# A nanobody on the AbfB domain of an Actinoplanes protein, one substitution at a time

The surface this binder covers is mostly greasy, built from the faces of several strands and the loops beside them. Valines, alanines and a phenylalanine make up much of it, with an exposed glycine on one side and an arginine on another. It belongs to an AbfB domain-containing protein from Actinoplanes, and the binder is a nanobody, a single antibody domain of 113 residues. Every structure and every verdict on binding below is computed, and nothing here has been measured in the laboratory.

The target sequence, which may be one domain of a longer protein: MSLSSANAAGRYVTAPGGYVLLTAVGPDDPVAARRQATFQVVAGLNDRTCFSFRSADGRYLRHASWRLRLNPSDGSALFRGDATFCPQAGQPAGSVLLESSNYPGWFLRHRGDELWVDQFDGSPGFRADGSFLVRPALAD

The starting nanobody: QVQLVESGGGLVQPGRSLRLSCAASGYPISDYNMAWYRQAPGKQRELVASIFAGGLIIYADSVKGRFTISRDNGKNTVYLQMNSLKPEDTAVYYCNVDFSSYWGQGTQVTVSS

A model of the two together, with the target as the first chain:
């Protein structure tokens, strides 16, 4: 699967390295770029009613120092909490907000092309930046 | 207000099949993410299957290959086809819209010889 921004069309959550970015990716891009936007959704490591996002090489999307990263699990409770995101209804309908499991009230959102976990401030702008569409994988 | 009604549960022997239904009223389900959850006695509620507005389908590892989620937009209904049922599948099954905090009564599935 892939995650696209609901307010920035054609831009996807990507992990070209240790940091996660919101990047324009299309079906005509090189397979390596499309793979960087491709994750497996699994039961949340900290809460099975929530999600964790695993790359093909076994690393997980997780927050650390509030920034979203792609890291291998160290098996700790902290990592499991950092890597678990709990879905809520986003804007528009059919999109999701992703709340941190270990920091309730803090949500995944983009700041330009960077991905952060920030405290929800109640604004429409925050909801728009925090709303993602779960889409089919861009690469196998 | 959204109303979701789960049905189709029952007592069945291992290896048999059941089909659960989730009838929605008040809005078209094609615009929303729909999911089935289950809760066994003494356990946490867990995701079983999701069908997203964009068409993506996700299954829990424990049910992959045995369960199939689908929707009929004309009947505004989401289904869970449960094949090769095991005692471990015994739980109350809940339908959910957009991962909301709203939970109905659910439908009991009991797999026992």
């Amino acid at each position: 699967m892939s995650l696209s921004s609901a307010n920035a069309a054609g831009r996807y959550v990507t992990a070209p390295g240790g940091y996660v970015l919101l990047t324009a990716v299309g079906p005509d891009d090189p397979v390596a770029a499309r793979r960087q936007a491709t994750f497996q959704v699994v039961a949340g490591l900290n809460d099975r009613t929530c999600f964790s996002f695993r790359s093909a090489d076994g690393r997980y999307l997780r927050h650390a120092s509030w920034r979203l990263r792609l890291n291998p699990s160290d098996g700790s409770a902290l990592f499991r909490g950092d890597a678990t995101f709990c879905p809520q209804a986003g804007q528009p309908a059919g999109s999701v907000l992703l709340e941190s499991s270990n920091y309730p009230g803090w949500f995944l959102r983009h700041r330009g092309d960077e991905l952060w976990v920030d405290q929800f401030d109640g604004s429409p702008g925050f909801r728009a930046d925090g709303s993602f569409l779960v889409r089919p994988a861009l690469a196998d | 207000q959204v109303q979701l009604v789960e049905s189709g549960g029952g007592l069945v022997q291992p290896g048999r099949s059941l089909r659960l239904s989730c009838a929605a009223s008040g809005y078209p389900i094609s615009d929303y993410n729909m999911a089935w959850y289950r809760q066994a006695p003494g356990k946490q509620r867990e995701l079983v299957a999701s069908i997203f507005a964009g068409g993506l389908i996700i299954y829990a590892d424990s049910v992959k290959g045995r369960f199939t989620i689908s929707r009929d937009n004309g009947k505004n209904t989401v289904y869970l086809q449960m094949n090769s049922l095991k005692p471990e599948d015994t739980a109350v099954y809940y339908c959910n819209v957009d991962f909301s905090s709203y939970w109905g009564q659910g439908t009991q599935v009991t797999v026992s010889s």

Residues are numbered sequentially along each chain as shown, not by an antibody numbering scheme.

In the starting model, the binder's first loop, CDR1, lies near target Gly94. Asp31 hydrogen-bonds to it backbone to backbone, the Asn33 side chain hydrogen-bonds to its backbone, and Tyr32 rests on target Ala93. From CDR2, Phe52 touches target Phe51 and Val134, Leu56 touches Met1 and Val134, and Ile58 sits on Val41. From CDR3, Asp98 meets target Ala89, while Phe99 lies against Phe51, Pro87 and Val96. Two framework residues also take part: Glu46 forms a salt bridge with target Arg48, and Leu47 packs against Phe51.

## N33D

Following N33D, this binder is predicted to bind the target less tightly than the starting design, which remains the best design so far. Asn33, in CDR1, uses its side chain to hydrogen-bond to the backbone of target Gly94 and also rests against that glycine. The model does not place Asp33 with confidence, so its new contacts cannot be read. The two side chains are nearly the same size, so the likelier problem is the negative charge that replaces a neutral amide.

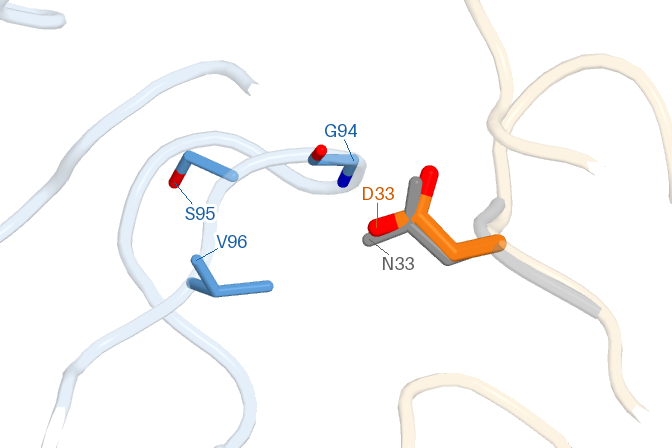
N33D in close-up, with the old side chain in gray, the new one in orange and target residues Gly94, Ser95 and Val96 in blue; the variant is laid onto the earlier design's pose. Dashes in these pictures mark polar contacts in a single prediction; the description keeps to bonds found in a majority of the models.

## D98L

Against the target, the D98L form is predicted to perform worse than the best design so far, and the substitution is dropped. Asp98 belongs to CDR3 and packs against target Ala89. Leu98 has no reliably modelled position. Leucine should pack on an alanine at least as readily as aspartate does, so that one contact does not explain the result. The loss of a charged, polar group may matter more.

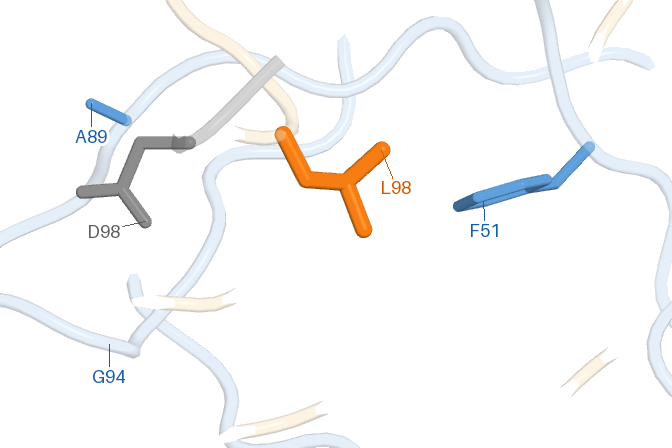
D98L in close-up, laid onto the earlier design's pose, with target residues Phe51, Ala89 and Gly94.

## S100R

With S100R in place, predicted binding rises sharply, and this variant becomes the best design so far. Ser100, in CDR3, has no lasting contact with the target. Arg100 is much longer and positively charged, yet it only grazes target Ala89. Elsewhere, the binder's Arg45 now packs against target Thr49. These are small changes beside a large predicted gain, and the contacts do not account for it.

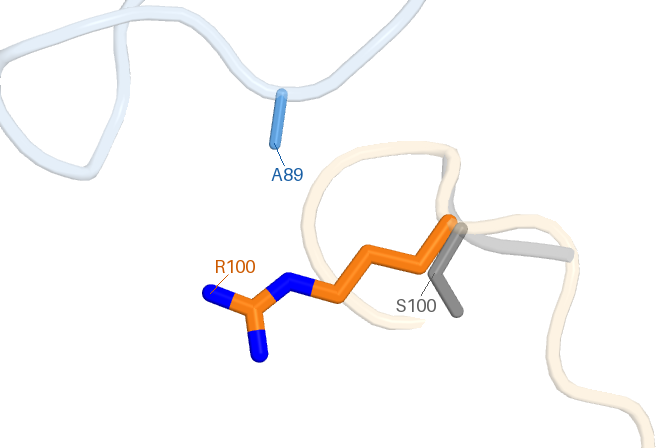
S100R in close-up, with target residue Ala89.

## F52L

Here F52L is examined on the design carrying Arg100. Binding to the target is predicted to be greatly diminished by it, so Phe52 stays. This CDR2 phenylalanine lies against target Phe51 and Val134; Leu52 keeps the valine but loses the phenylalanine. Two neighboring contacts also disappear: the backbone hydrogen bond between Asp31 and target Gly94, and the packing of Leu47 on target Phe51. Leucine is still greasy but smaller and without an aromatic ring, which probably leaves target Phe51 poorly covered.

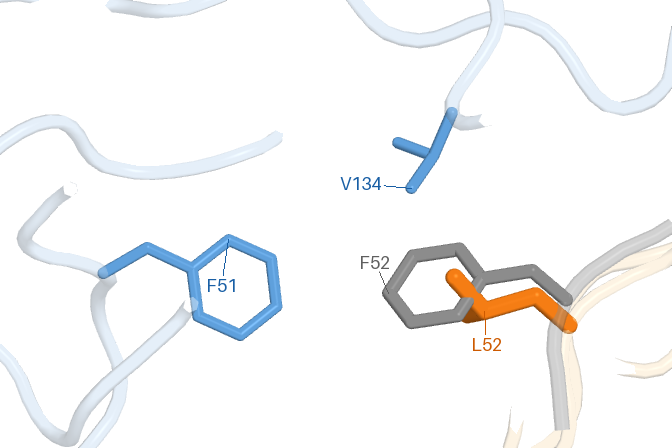
F52L in close-up, with target residues Phe51 and Val134.

## D98Y

Following D98Y, this binder is predicted to bind the target far less tightly than the best design so far, which is kept. In that design Asp98 does more than pack on target Ala89: its backbone hydrogen-bonds to the backbone of Ala89, and its side chain hydrogen-bonds to the backbone of Gly94. Tyr98 has no dependable placement in the model. Tyrosine is bulkier and, like leucine at this position, lacks the acidic group, so losing the side-chain bond to Gly94 is a plausible cause.

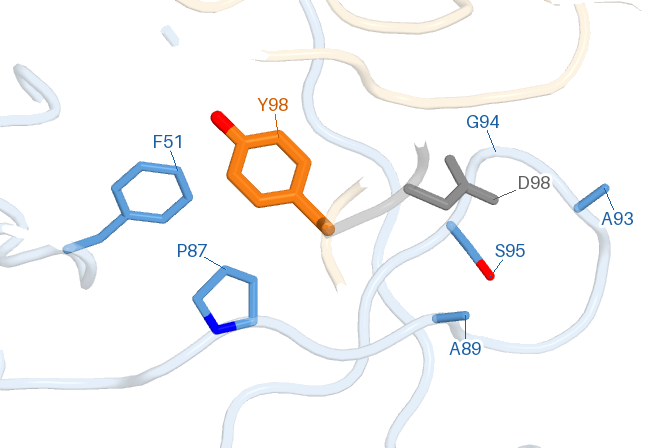
D98Y in close-up, laid onto the earlier design's pose, with target residues Phe51, Pro87, Ala89, Ala93, Gly94 and Ser95.

## L56I

Against the target, the L56I form is predicted to perform better than the best design so far, and it takes that place. Leu56, in CDR2, touches only target Met1 in the parent model. Ile56 keeps Met1 and adds Val134, Arg135 and Pro136, while Arg45 gives up its contact with target Thr49. Leucine and isoleucine are equally greasy and the same size, so the gain probably comes from the different branching of the side chain, which here goes with broader contact.

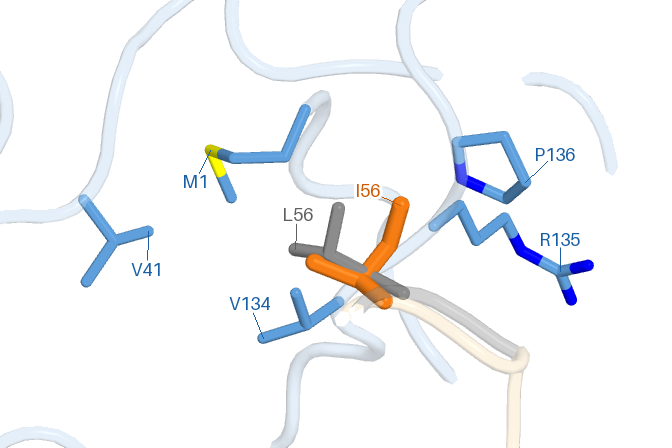
L56I in close-up, with target residues Met1, Val41, Val134, Arg135 and Pro136.

## I58H

With I58H in place, predicted binding rises, and the histidine is carried forward with Arg100 and Ile56. Ile58 sits in CDR2 against target Val41. His58 packs instead on Val42, Ala43 and Phe51, and Leu47 gains a contact with target Thr49. Histidine is more polar than isoleucine, but its flat aromatic ring can still pack well on greasy neighbors, and its contact with the ring of Phe51 may be part of the benefit.

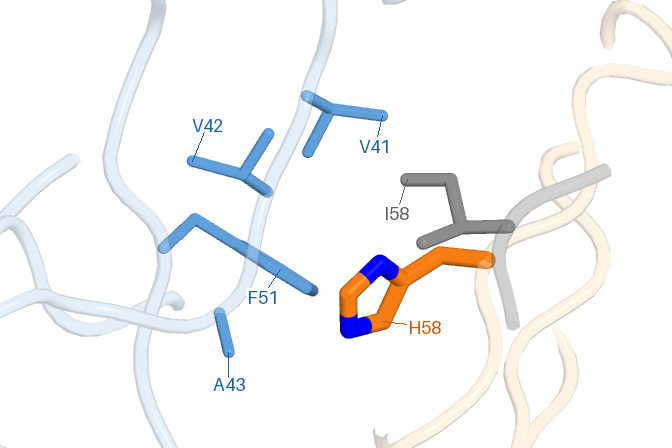
I58H in close-up, with target residues Val41, Val42, Ala43 and Phe51.

## F99L

Here F99L is examined. Binding to the target is predicted to be greatly diminished by it, and Phe99 is retained. This CDR3 residue packs against target Phe51, Pro87 and Val96 together. The model gives no trustworthy position for Leu99, so it is unclear which of those contacts survive. Leucine is greasy too, which suggests that grease alone is not enough here and that the size and aromatic face of phenylalanine count.

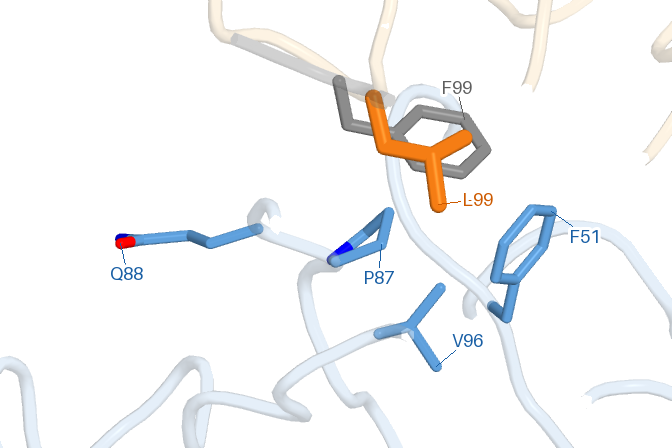
F99L in close-up, with target residues Phe51, Pro87, Gln88 and Val96.

## F99P

Following F99P, this binder is predicted to bind the target far less tightly than the best design so far, which again stands. Of Phe99's three partners, Pro99 keeps only target Pro87. Other parts of the interface shift as well. Tyr37 reaches target Thr49, Glu46 forms a salt bridge with Arg48, and His58 touches Val41, but Ile56 leaves Met1 and His58 leaves Ala43 and Phe51. Proline is small and has no aromatic ring, so it probably cannot fill the space phenylalanine occupied, and the new contacts do not make up for that in the prediction.

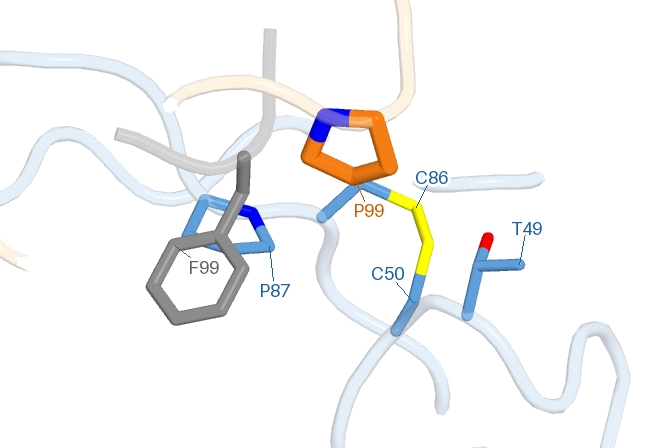
F99P in close-up, with the old binder laid onto the new pose and target residues Thr49, Cys50, Cys86 and Pro87.

## I56F

Against the target, the I56F form is predicted to perform worse than the best design so far, so Ile56 stays. Phe56 still touches target Met1, Val134 and Arg135, but exchanges Pro136 for Val41. Around it, Ala53 gains Gly94 and His58 gains Val41, while His58 loses Val42 and Ala43 and Leu47 loses Thr49. The side chain itself makes as many contacts as before, so the trouble may be its bulk, which could be crowding His58.

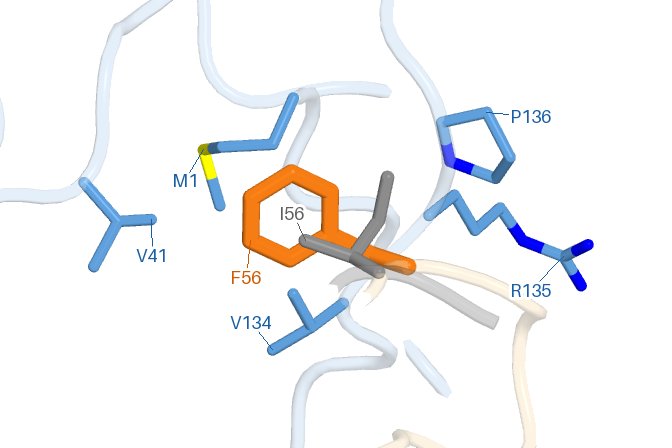
I56F in close-up, with target residues Met1, Val41, Val134, Arg135 and Pro136.

## I56L

With I56L in place, predicted binding falls, and the variant is not adopted. This restores the original leucine, now beside His58 and Arg100. Leu56 holds on to target Met1 and Val134 but loses Arg135 and Pro136, and His58 trades Ala43 for Val41. The result agrees with the earlier gain from L56I: with size and greasiness unchanged, the side chain's shape appears to matter.

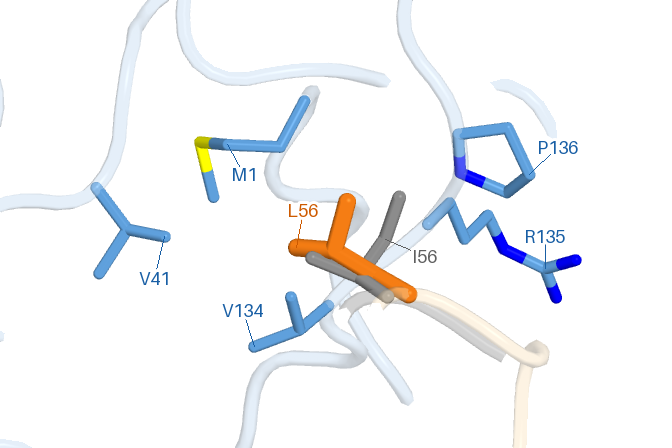
I56L in close-up, with target residues Met1, Val41, Val134, Arg135 and Pro136.

## N33T

Here N33T is examined. Binding to the target is predicted to be diminished by it, and Asn33 remains. The asparagine's hydrogen bond to the backbone of target Gly94 is gone, and Thr33 merely brushes that glycine. Threonine is polar, but it is shorter and has no amide group, so it probably cannot replace what asparagine does here.

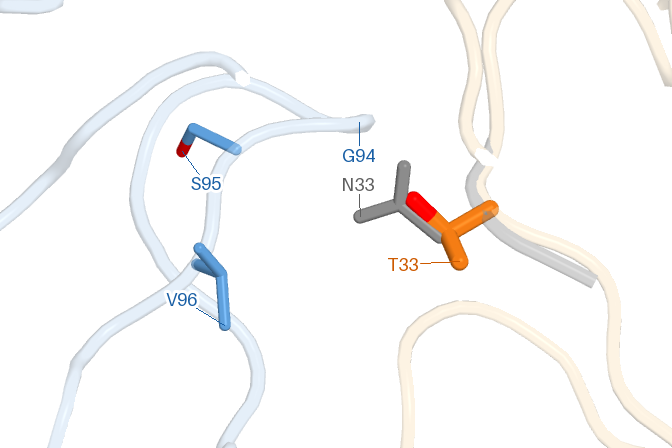
N33T in close-up, with target residues Gly94, Ser95 and Val96.

## S50V

Following S50V, this binder is predicted to bind the target more tightly, and the valine joins the best design so far. Ser50, in CDR2, only skims target Phe51, whereas Val50 packs firmly against it. Two contacts are lost: Leu47 with target Thr49, and the packing of Asp98 on Ala89. A greasy side chain suits an aromatic neighbor better than a small polar one, which probably outweighs those losses.

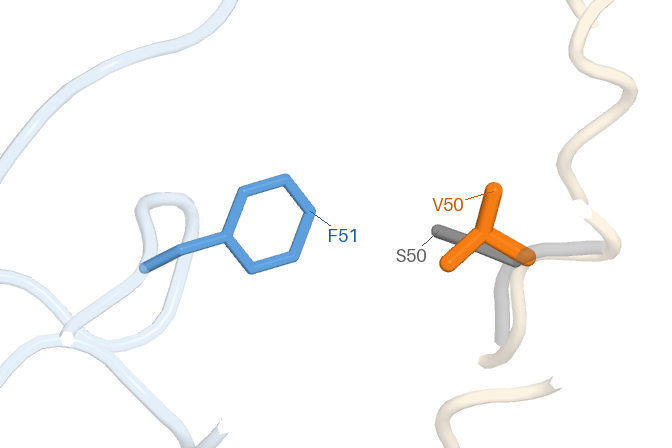
S50V in close-up, with target residue Phe51.

## I56P

Against the target, the I56P form is predicted to perform about on a par with the best design so far, so Ile56 is kept. Pro56 touches the same four target residues as isoleucine: Met1, Val134, Arg135 and Pro136. Both side chains are greasy and compact, and the unchanged contacts fit the level result.

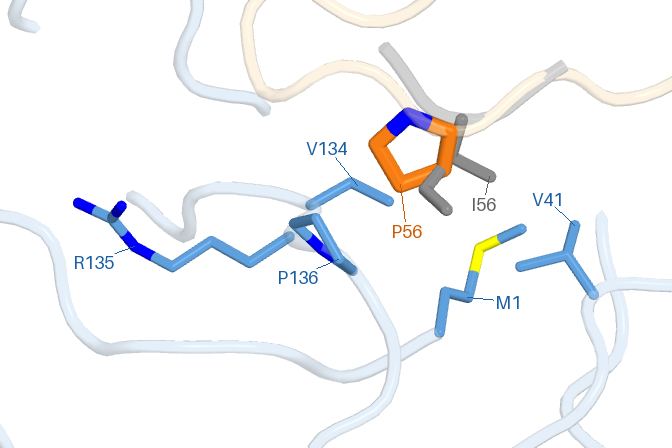
I56P in close-up, with target residues Met1, Val41, Val134, Arg135 and Pro136.

## N33F

With N33F in place, predicted binding falls steeply, and the substitution is rejected. Phe33 leaves target Gly94 and packs on Val96. Tyr37 gains Thr49, Glu46 gains its salt bridge with Arg48, and Asp98 packs on Ala89. In exchange, Asp98 loses both its hydrogen bonds, to Ala89 and to Gly94, and Ile56 loses Met1. Phenylalanine is large and cannot form asparagine's side-chain hydrogen bond, a likely reason for the drop.

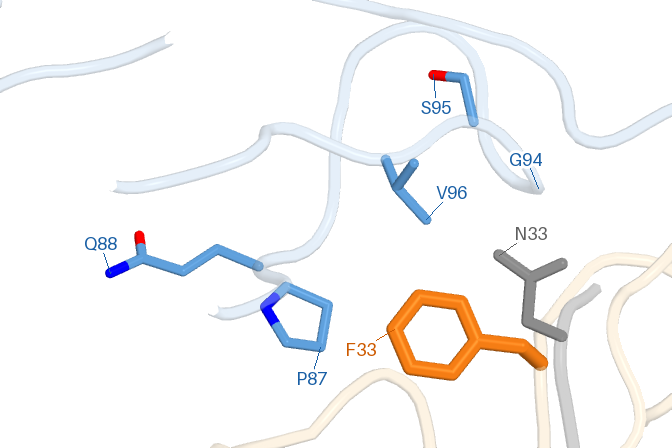
N33F in close-up, with target residues Pro87, Gln88, Gly94, Ser95 and Val96.

## The final design

The best design overall carries S100R, L56I, I58H and S50V, and is predicted to bind far better than the starting nanobody.

Its sequence: QVQLVESGGGLVQPGRSLRLSCAASGYPISDYNMAWYRQAPGKQRELVAVIFAGGIIHYADSVKGRFTISRDNGKNTVYLQMNSLKPEDTAVYYCNVDFRSYWGQGTQVTVSS

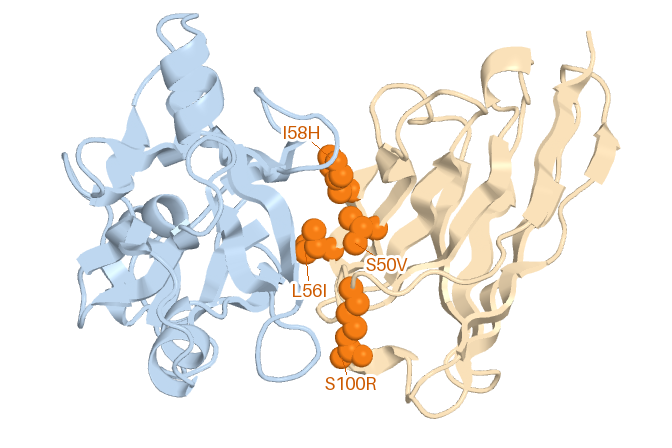
The whole final complex, with the target in pale blue, the binder in pale orange and the side chains that differ from the start as orange spheres.

## What this target wants from a binder

The predictions favor a binder that covers target Phe51 with greasy and aromatic side chains. Phe52 and Phe99 look hardest to replace: leucine fails at both positions, and proline also fails at 99. Valine at 50 and histidine at 58 add to the same cover.

Near target Gly94, the predictions favor side chains that can hydrogen-bond to exposed backbone. Asparagine at 33 outperforms aspartate, threonine and phenylalanine, and aspartate at 98 outperforms leucine and tyrosine. Similar size, general polarity or extra grease does not substitute for either.

Beside target Met1, Val134, Arg135 and Pro136, position 56 wants a compact, greasy residue. Isoleucine and proline are predicted to do about equally well, while leucine and phenylalanine do less well. Arginine at 100 brings a large predicted gain that its contacts leave unexplained, so it is worth keeping but not worth turning into a rule.

What to avoid, then, is trimming the aromatic residues over Phe51, giving up the polar side chains at Gly94, or judging a substitution by its number of contacts alone. Several of the poorer variants gain new contacts and are still predicted to bind less well.